# Side-chain chemistry of a minibinder against a DUF4440 domain-containing protein

A polar protein surface is difficult to bind, because each hydrogen bond or salt bridge must repay the cost of displacing water. The site on this DUF4440 domain-containing protein from Rhodobacterales posed that problem, with an exposed strand edge lying beside a helix of mixed charge. The binder was a 71-residue minibinder. All structures and outcomes described here were computed, and none came from an assay.

Target sequence: MRDEAALWDLEERFWTGGLDGARAATAQDAVMIFPYPEGILQGGEIWERLKRKTPWRSVEMTGRSLRRRGDLAVLAYRVSAEKAAAPILTALCASAYLRDNGTWIRMSHQQTPVS

Starting binder sequence: MTRRRTSEEARELALELAREELRARGRDPDEIKDVTVRRYNEDGVAFYIVRFRDARGRELVAIKLPAIVPV

Co-folded model of the target and the binder:
């Protein structure tokens, strides 16, 4: 499997895979930035937030850009995420992954709402 | 045995199917000017819907594909 396709699959599953999908490829010491007022969260704070939120039912990731340097990969994209009884989330996103022992691990993720 | 289909694979297969469908309708496949791929997870079932649109944004074809496929 090509690394680029695998990275995009991991990022898609971050959105639609529920808590398990988000945790499966995320470092214990990861940092994530969610829209204000939630802001910067790390470690257990991330998982406590995800437990409180309704899982996303569908996602579209457009404008994909991937930059890789060795074991570091940075993905940037525009997301459209949908779930029941909530407005669609539209955001510009970035995630950074580090390859460790042949496995890509998310070290950071950021969502910047566009509306 | 199963494997996960990526969104890139879904787009490529869906494009082949969409072009065949347009030709079967007597339409020019080159009418396709825009493609969107959306991944769903409904009740634990993962799938893609790939939508193909013309230059005016009208939907020409939509293809639904499972995200988990047999090997």
């Amino acid at each position: 499997m090509r690394d680029e396709a695998a990275l995009w699959d991991l990022e898609e599953r971050f959105w639609t895979g529920g808590l398990d999908g988000a945790r499966a490829a995320t470092a214990q010491d990861a940092v994530m930035i969610f829209p204000y007022p939630e802001g910067i969260l790390q470690g257990g704070e991330i998982w406590e937030r995800l437990k409180r939120k309704t899982p996303w039912r569908s996602v579209e990731m457009t404008g994909r850009s991937l930059r890789r340097r060795g074991d570091l990969a940075v993905l940037a994209y525009r997301v459209s995420a949908e779930k029941a009884a909530a407005p669609i989330l539209t955001a510009l996103c970035a995630s950074a992954y580090l390859r460790d022992n042949g496995t890509w691990i998310r070290m950071s993720h950021q969502q910047t709402p566009v509306s | 045995m199963t494997r996960r289909r990526t969104s890139e694979e879904a787009r490529e297969l869906a494009l082949e199917l969409a072009r065949e469908e347009l030709r079967a309708r007597g339409r020019d496949p080159d009418e396709i000017k825009d493609v969107t791929v959306r991944r769903y997870n409904e009740d634990g079932v993962a799938f893609y819907i790939v939508r193909f649109r013309d230059a005016r944004g009208r939907e020409l074809v939509a293809i639904k594909l499972p995200a988990i496929v047999p090997v």

In the starting model, the binder's second strand paired with the target through backbone hydrogen bonds, from Arg39 to target Val59 and from Asn41 to target Arg57. Each variant was made from, and compared with, the working design, meaning the best obtained up to that point.

## R38K+R39V+N41E

The first variant modelled, R38K+R39V+N41E, appeared to impair binding severely. It replaced binder side chains that had engaged target Glu60, Asp9 and Thr16, among others. No reliable complex emerged, and the three effects could not be separated.

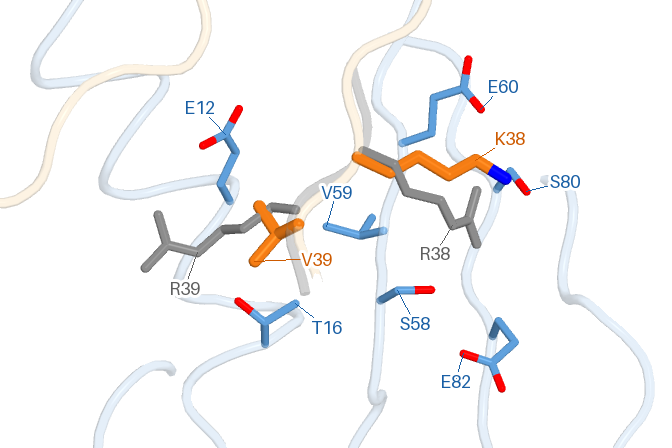
R38K and R39V on the earlier pose near target Glu12, Thr16 and Glu60, with old side chains gray, new ones orange and target residues blue. Dashes in these pictures mark polar contacts in a single prediction; a bond that most other predictions lack is treated as absent in the text.

## R4E+R38F+N41T

Predicted binding of R4E+R38F+N41T was far weaker than that of the working design. Binder Arg4 and Arg38 had formed salt bridges with target Asp9 and Glu60, respectively. Neither replacement could do so, a plausible cost, although the variant's placement was uncertain.

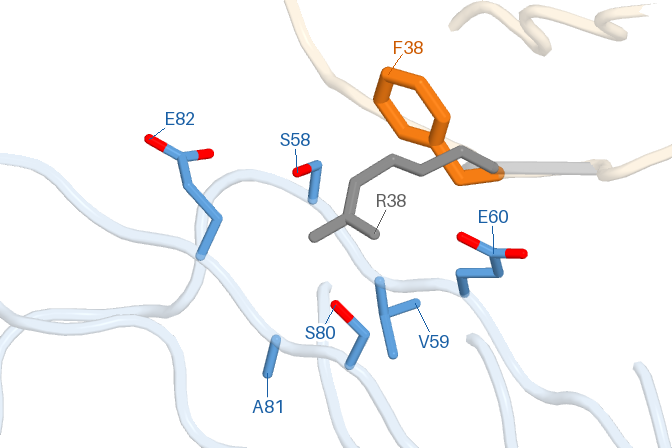
R38F overlaid on the earlier pose, near target Ser58, Glu60 and Ser80.

## S7K

According to the model, S7K probably impaired recognition greatly. Binder Ser7, in the first helix, had hydrogen-bonded to target Glu12 and Arg64. A long cation may have been crowded there or repelled by Arg64, but no dependable structure showed this.

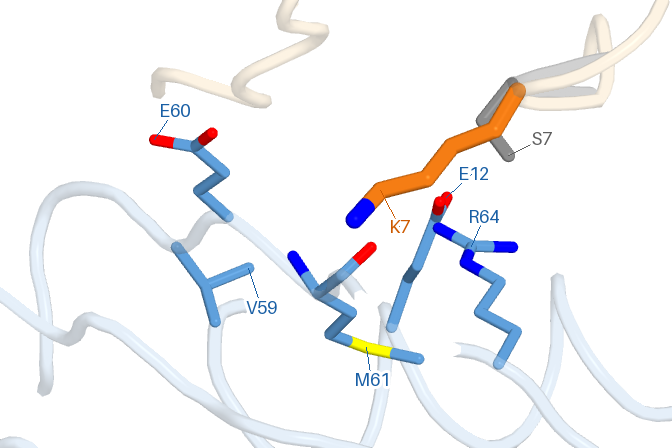
S7K on the earlier pose, near target Glu12 and Arg64.

## N41E

Modelled alone, N41E appeared to weaken binding sharply and left the pose unresolved. Binder Asn41 had rested against target Thr16 and hydrogen-bonded to its backbone. Glutamate lacks the amide's hydrogen-bond donor and adds a charge, either of which may have mattered.

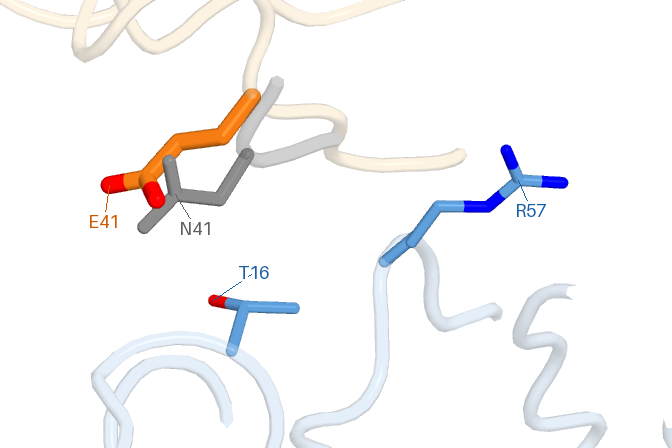
N41E on the earlier pose, beside target Thr16 and Arg57.

## S7H+E8A+Y40W

For S7H+E8A+Y40W, computed binding fell far below that of the working design. Binder Ser7 had bonded to target Glu12 and Arg64, Glu8 had grazed Ala5, and Tyr40 had lain against Ser58. The larger rings may have fitted poorly, but no trustworthy pose identified a cause.

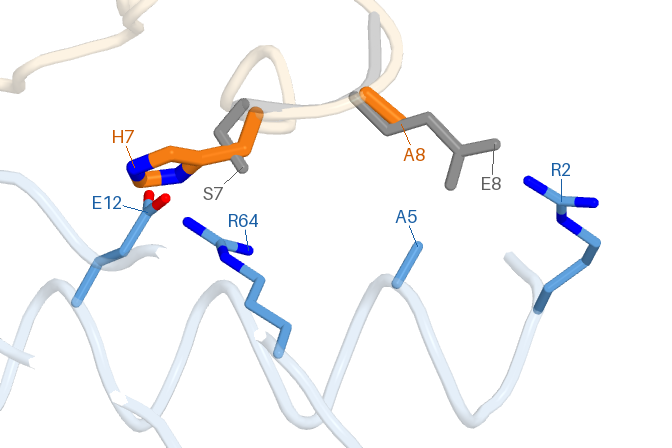
S7H and E8A on the earlier pose, near target Ala5, Glu12 and Arg64.

## Y48K

The model suggested that Y48K left recognition about unchanged. On the binder's third strand, a hydrogen bond to target Glu12 became a salt bridge. Hydrogen bonds from binder Ser7 to target Arg64 and from Asn41 to the Thr16 backbone disappeared, perhaps offsetting the gain. Tyr48 was retained.

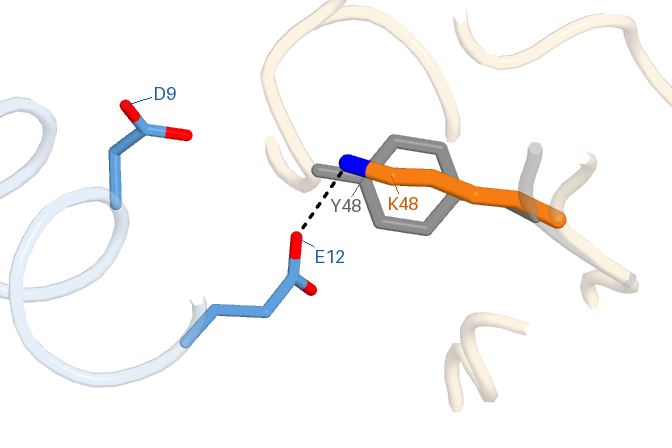
Y48K beside target Asp9 and Glu12.

## R38Q

When R38Q was modelled, binding appeared much weaker, with no credible pose. Binder Arg38 had stretched across the target's strands, hydrogen-bonding to Ser58 and Ser80 and pairing with Glu60. Glutamine, shorter and neutral, probably could not sustain this network.

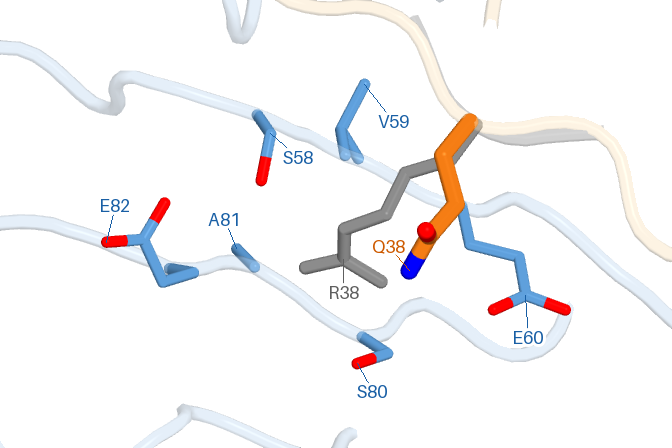
R38Q on the earlier pose, near target Ser58, Glu60 and Ser80.

## N41V

The N41V variant was predicted to bind far more weakly than the working design and could not be placed reliably. Valine cannot reproduce the binder asparagine's hydrogen bond to the backbone of target Thr16. Together with N41E, this suggested a preference for the small, neutral amide.

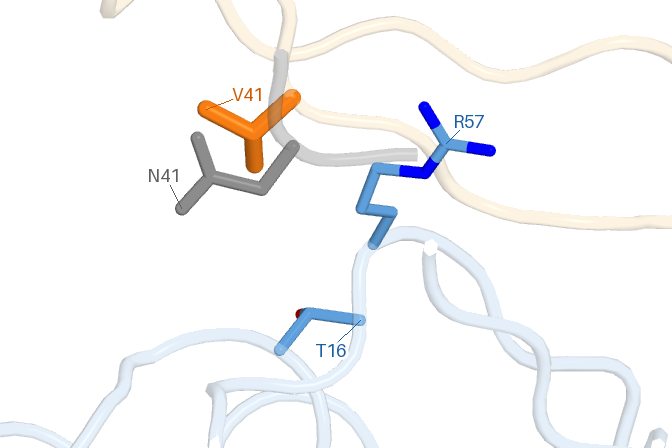
N41V on the earlier pose, beside target Thr16 and Arg57.

## R4K

By the model's account, R4K probably impaired recognition. Arg4, on the binder's first strand, had paired with target Asp9 and lain against Arg13 despite their like charges. Lysine preserved the charge, so arginine's reach or flat guanidinium group may have mattered, though the new geometry was uncertain.

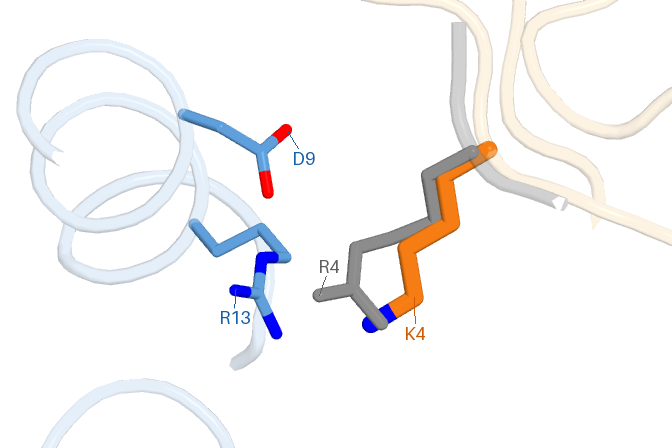
R4K near target Asp9 and Arg13.

## R4K+T36H+R38F

The modelled combination R4K+T36H+R38F appeared to damage binding heavily and gave no settled complex. Besides repeating the unfavorable R4K, it altered binder Thr36 and Arg38, both of which had contacted target Glu60. Their separate contributions remained unknown.

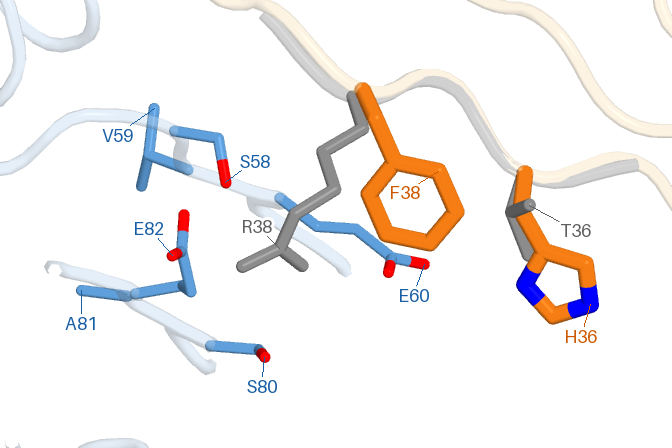
R38F and T36H on the earlier pose, near target Glu60, Ser80 and Glu82.

## V37H

Predicted binding of V37H was stronger than that of the working design. Binder Val37 had only skimmed the target strand from Val59 to Met61, whereas histidine lay against target Glu12 and hydrogen-bonded to it. Binder Thr6 and Ser7 also gained contacts with target Asp9. These gains apparently outweighed the loss of the Arg4 salt bridge and of Ser7's bonds to Glu12 and Arg64. V37H was carried forward.

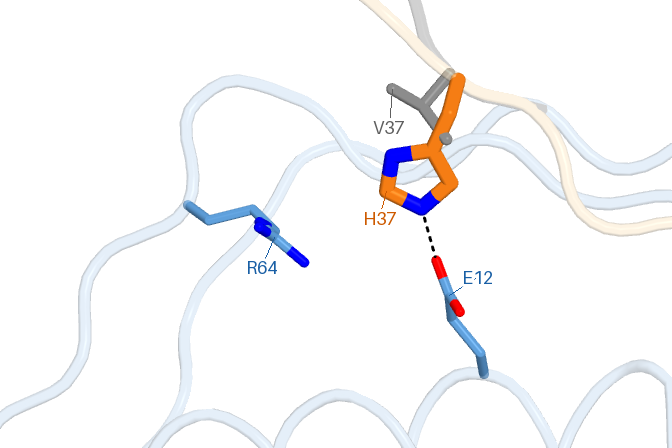
V37H beside target Glu12 and Arg64.

## E8S+H37I+R38Q

The model indicated that E8S+H37I+R38Q probably impaired recognition severely, and its pose was indeterminate. Binder Glu8 had contacted target Ala5, and isoleucine could not keep His37's hydrogen bond to target Glu12. R38Q, already damaging alone, might have sufficed to explain the loss.

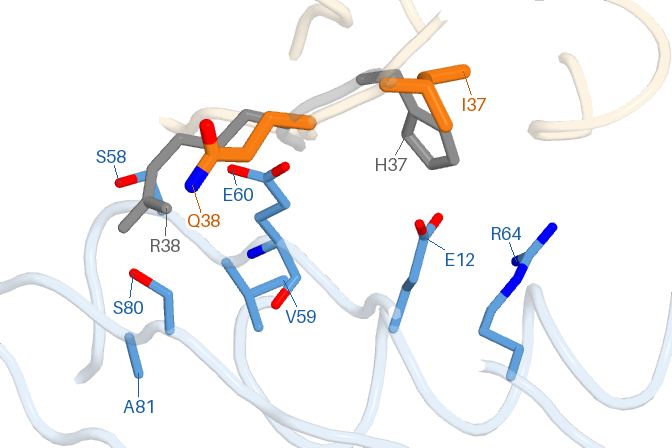
R38Q and H37I on the earlier pose, near target Glu12, Glu60 and Ser80.

## K64R

Modelling K64R appeared to leave binding unaffected. Neither residue at this position on the binder's fourth strand made lasting contact with the target. Elsewhere, target Asp9 regained its salt bridge with binder Arg4 but lost a hydrogen bond from the Ser7 backbone. The substitution was not kept.

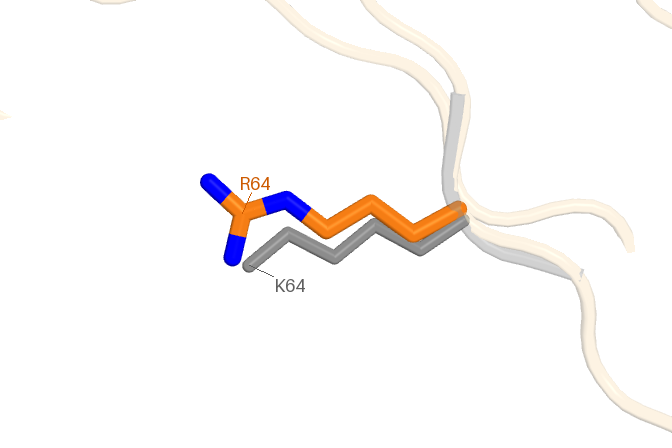
K64R, with no target residue close enough to be drawn.

## E8H+H37Q+R39L

For E8H+H37Q+R39L, computed binding was weaker than that of the working design. Binder His8 scarcely reached target Ala5, and Gln37 lost the hydrogen bond to target Glu12, although binder Tyr48 gained one. Leu39 preserved the backbone pairing and touched target Glu12 and Thr16, but no longer hydrogen-bonded to the latter. No single substitution could be blamed.

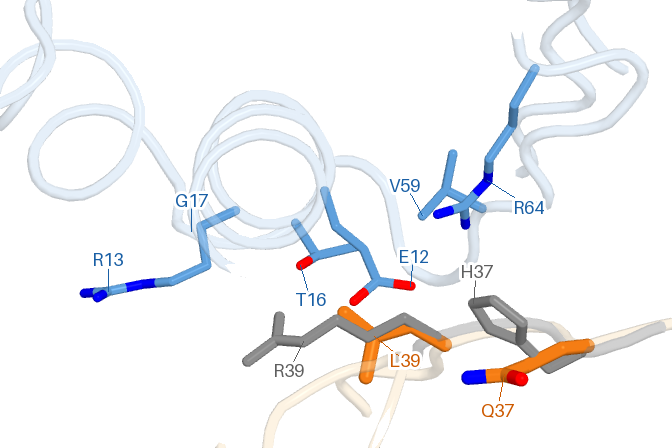
R39L and H37Q near target Glu12, Thr16 and Val59.

## R39Q

According to the model, R39Q probably enhanced recognition. Binder Arg39, no longer paired with target Asp9, had remained close to the positive target Arg13. Glutamine kept the contact with Glu12, the hydrogen bond to Thr16 and the backbone pairing with Val59, so relief of repulsion was the likely benefit. R39Q joined the working design.

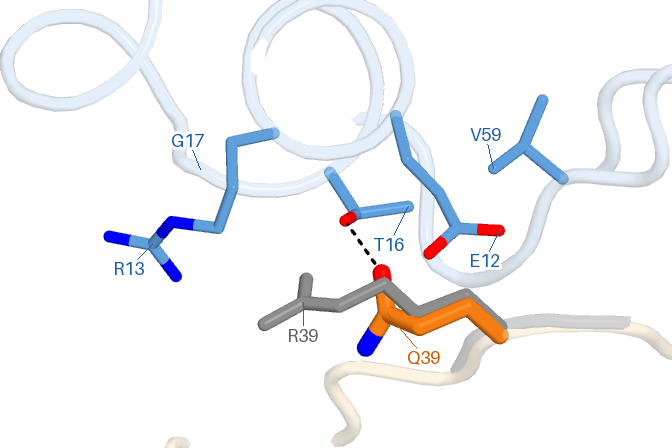
R39Q near target Glu12, Arg13 and Thr16.

## D34E+Q39Y+E59V

As modelled, D34E+Q39Y+E59V appeared to enhance binding, and all three substitutions were carried forward. Binder Tyr39 rested against target Thr16 without glutamine's hydrogen bond to it or contact with Glu12, while the backbone pairing persisted. Binder positions 34 and 59 made no lasting target contact before or after.

Elsewhere, target Thr16 gained a hydrogen bond from binder Arg4 and lost one from Asn41. Binder Ser7 switched from target Asp9 to Glu12, and Thr6 regained contact with Asp9. Tyrosine was the only substitution at the interface, but its contribution was not isolated.

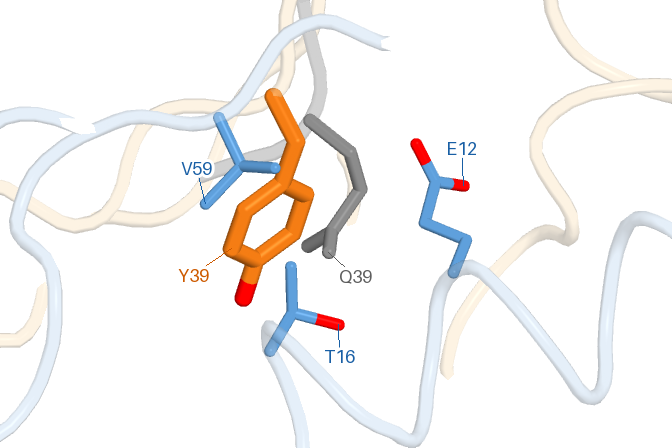
Q39Y near target Glu12, Thr16 and Val59.

## E8W

Predicted binding of E8W was on par with that of the working design, which was retained. Tryptophan kept the contact with target Ala5 but gave up binder Glu8's salt bridge to target Arg64, and binder Ser7 lost its bond to Glu12. The contacts did not explain why these losses cost so little.

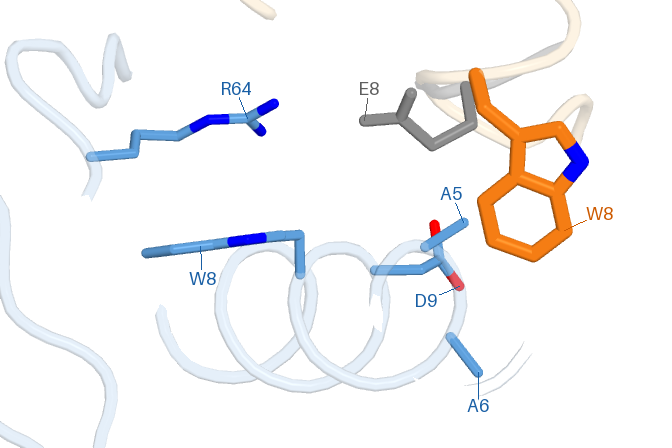
E8W near target Ala5, Trp8 and Arg64.

## R38Q with His37 and Tyr39 present

In this background, the model indicated that R38Q probably impaired recognition greatly. Binder Gln38 still hydrogen-bonded to target Ser58 and touched Glu60, but the salt bridge and all contact with Ser80 were gone. This supported the inference that the position needed both reach and charge.

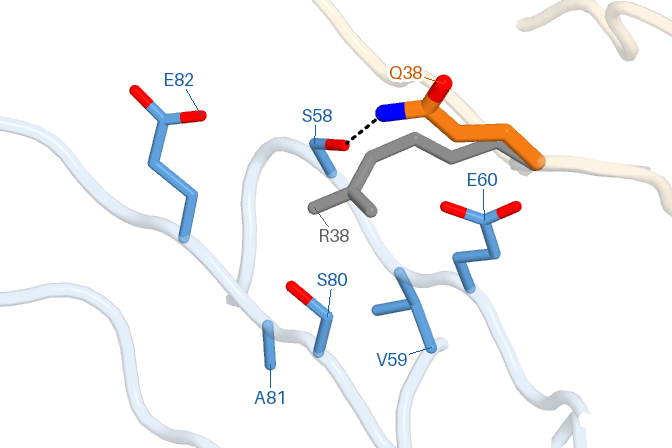
R38Q near target Ser58, Glu60 and Ser80.

## R38S+N41L+Y48F

When modelled, R38S+N41L+Y48F appeared to weaken binding drastically, leaving no reliable complex. Binder Asn41 had by then bonded only through its backbone, to target Arg57, and Tyr48 had merely brushed target Glu12. Loss of the Arg38 network was thus a plausible cause, though not an isolated one.

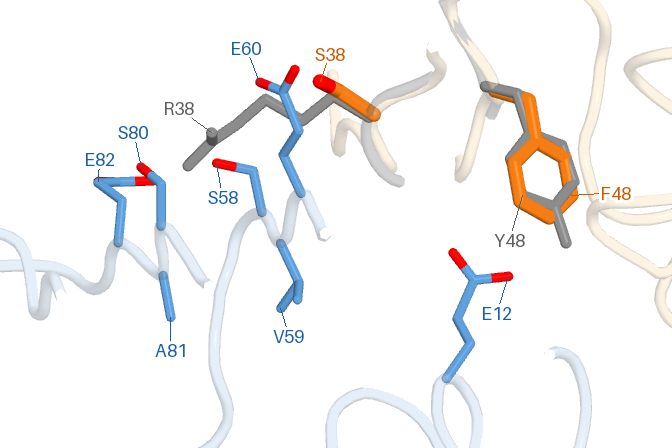
R38S and Y48F on the earlier pose, near target Glu12, Glu60 and Ser80.

## V37H+R39Y+D34E+E59V and the preferences of the site

The best design overall carried V37H+R39Y+D34E+E59V. It was predicted to bind far better than the starting design, with a confidently modelled interface.

Final binder sequence: MTRRRTSEEARELALELAREELRARGRDPDEIKEVTHRYYNEDGVAFYIVRFRDARGRVLVAIKLPAIVPV

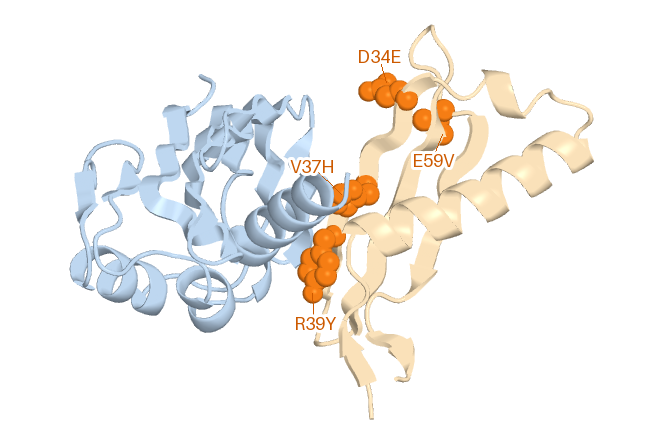
The final complex, with the target pale blue, the binder pale orange and side chains differing from the start as orange spheres.

The predictions favored a binder strand paired with the backbone of target Arg57 and Val59, and anchored by binder Arg38 across target Ser58, Glu60 and Ser80. Beside this anchor, they favored histidine at binder position 37, hydrogen-bonded to target Glu12. At position 39 they favored a neutral side chain against target Thr16: glutamine improved on arginine, and tyrosine did better still in company with Glu34 and Val59. Binder Arg4, the small polar Ser7 and the Asn41 amide were best retained, whereas positions 8, 48 and 64 each tolerated the single substitution tried.

The predictions argued most consistently against replacing binder Arg38, since every variant lacking it fared far worse. They also disfavored lysine at binder positions 4 and 7, glutamate or valine at 41, and an unpaired positive charge at 39 beside target Arg13.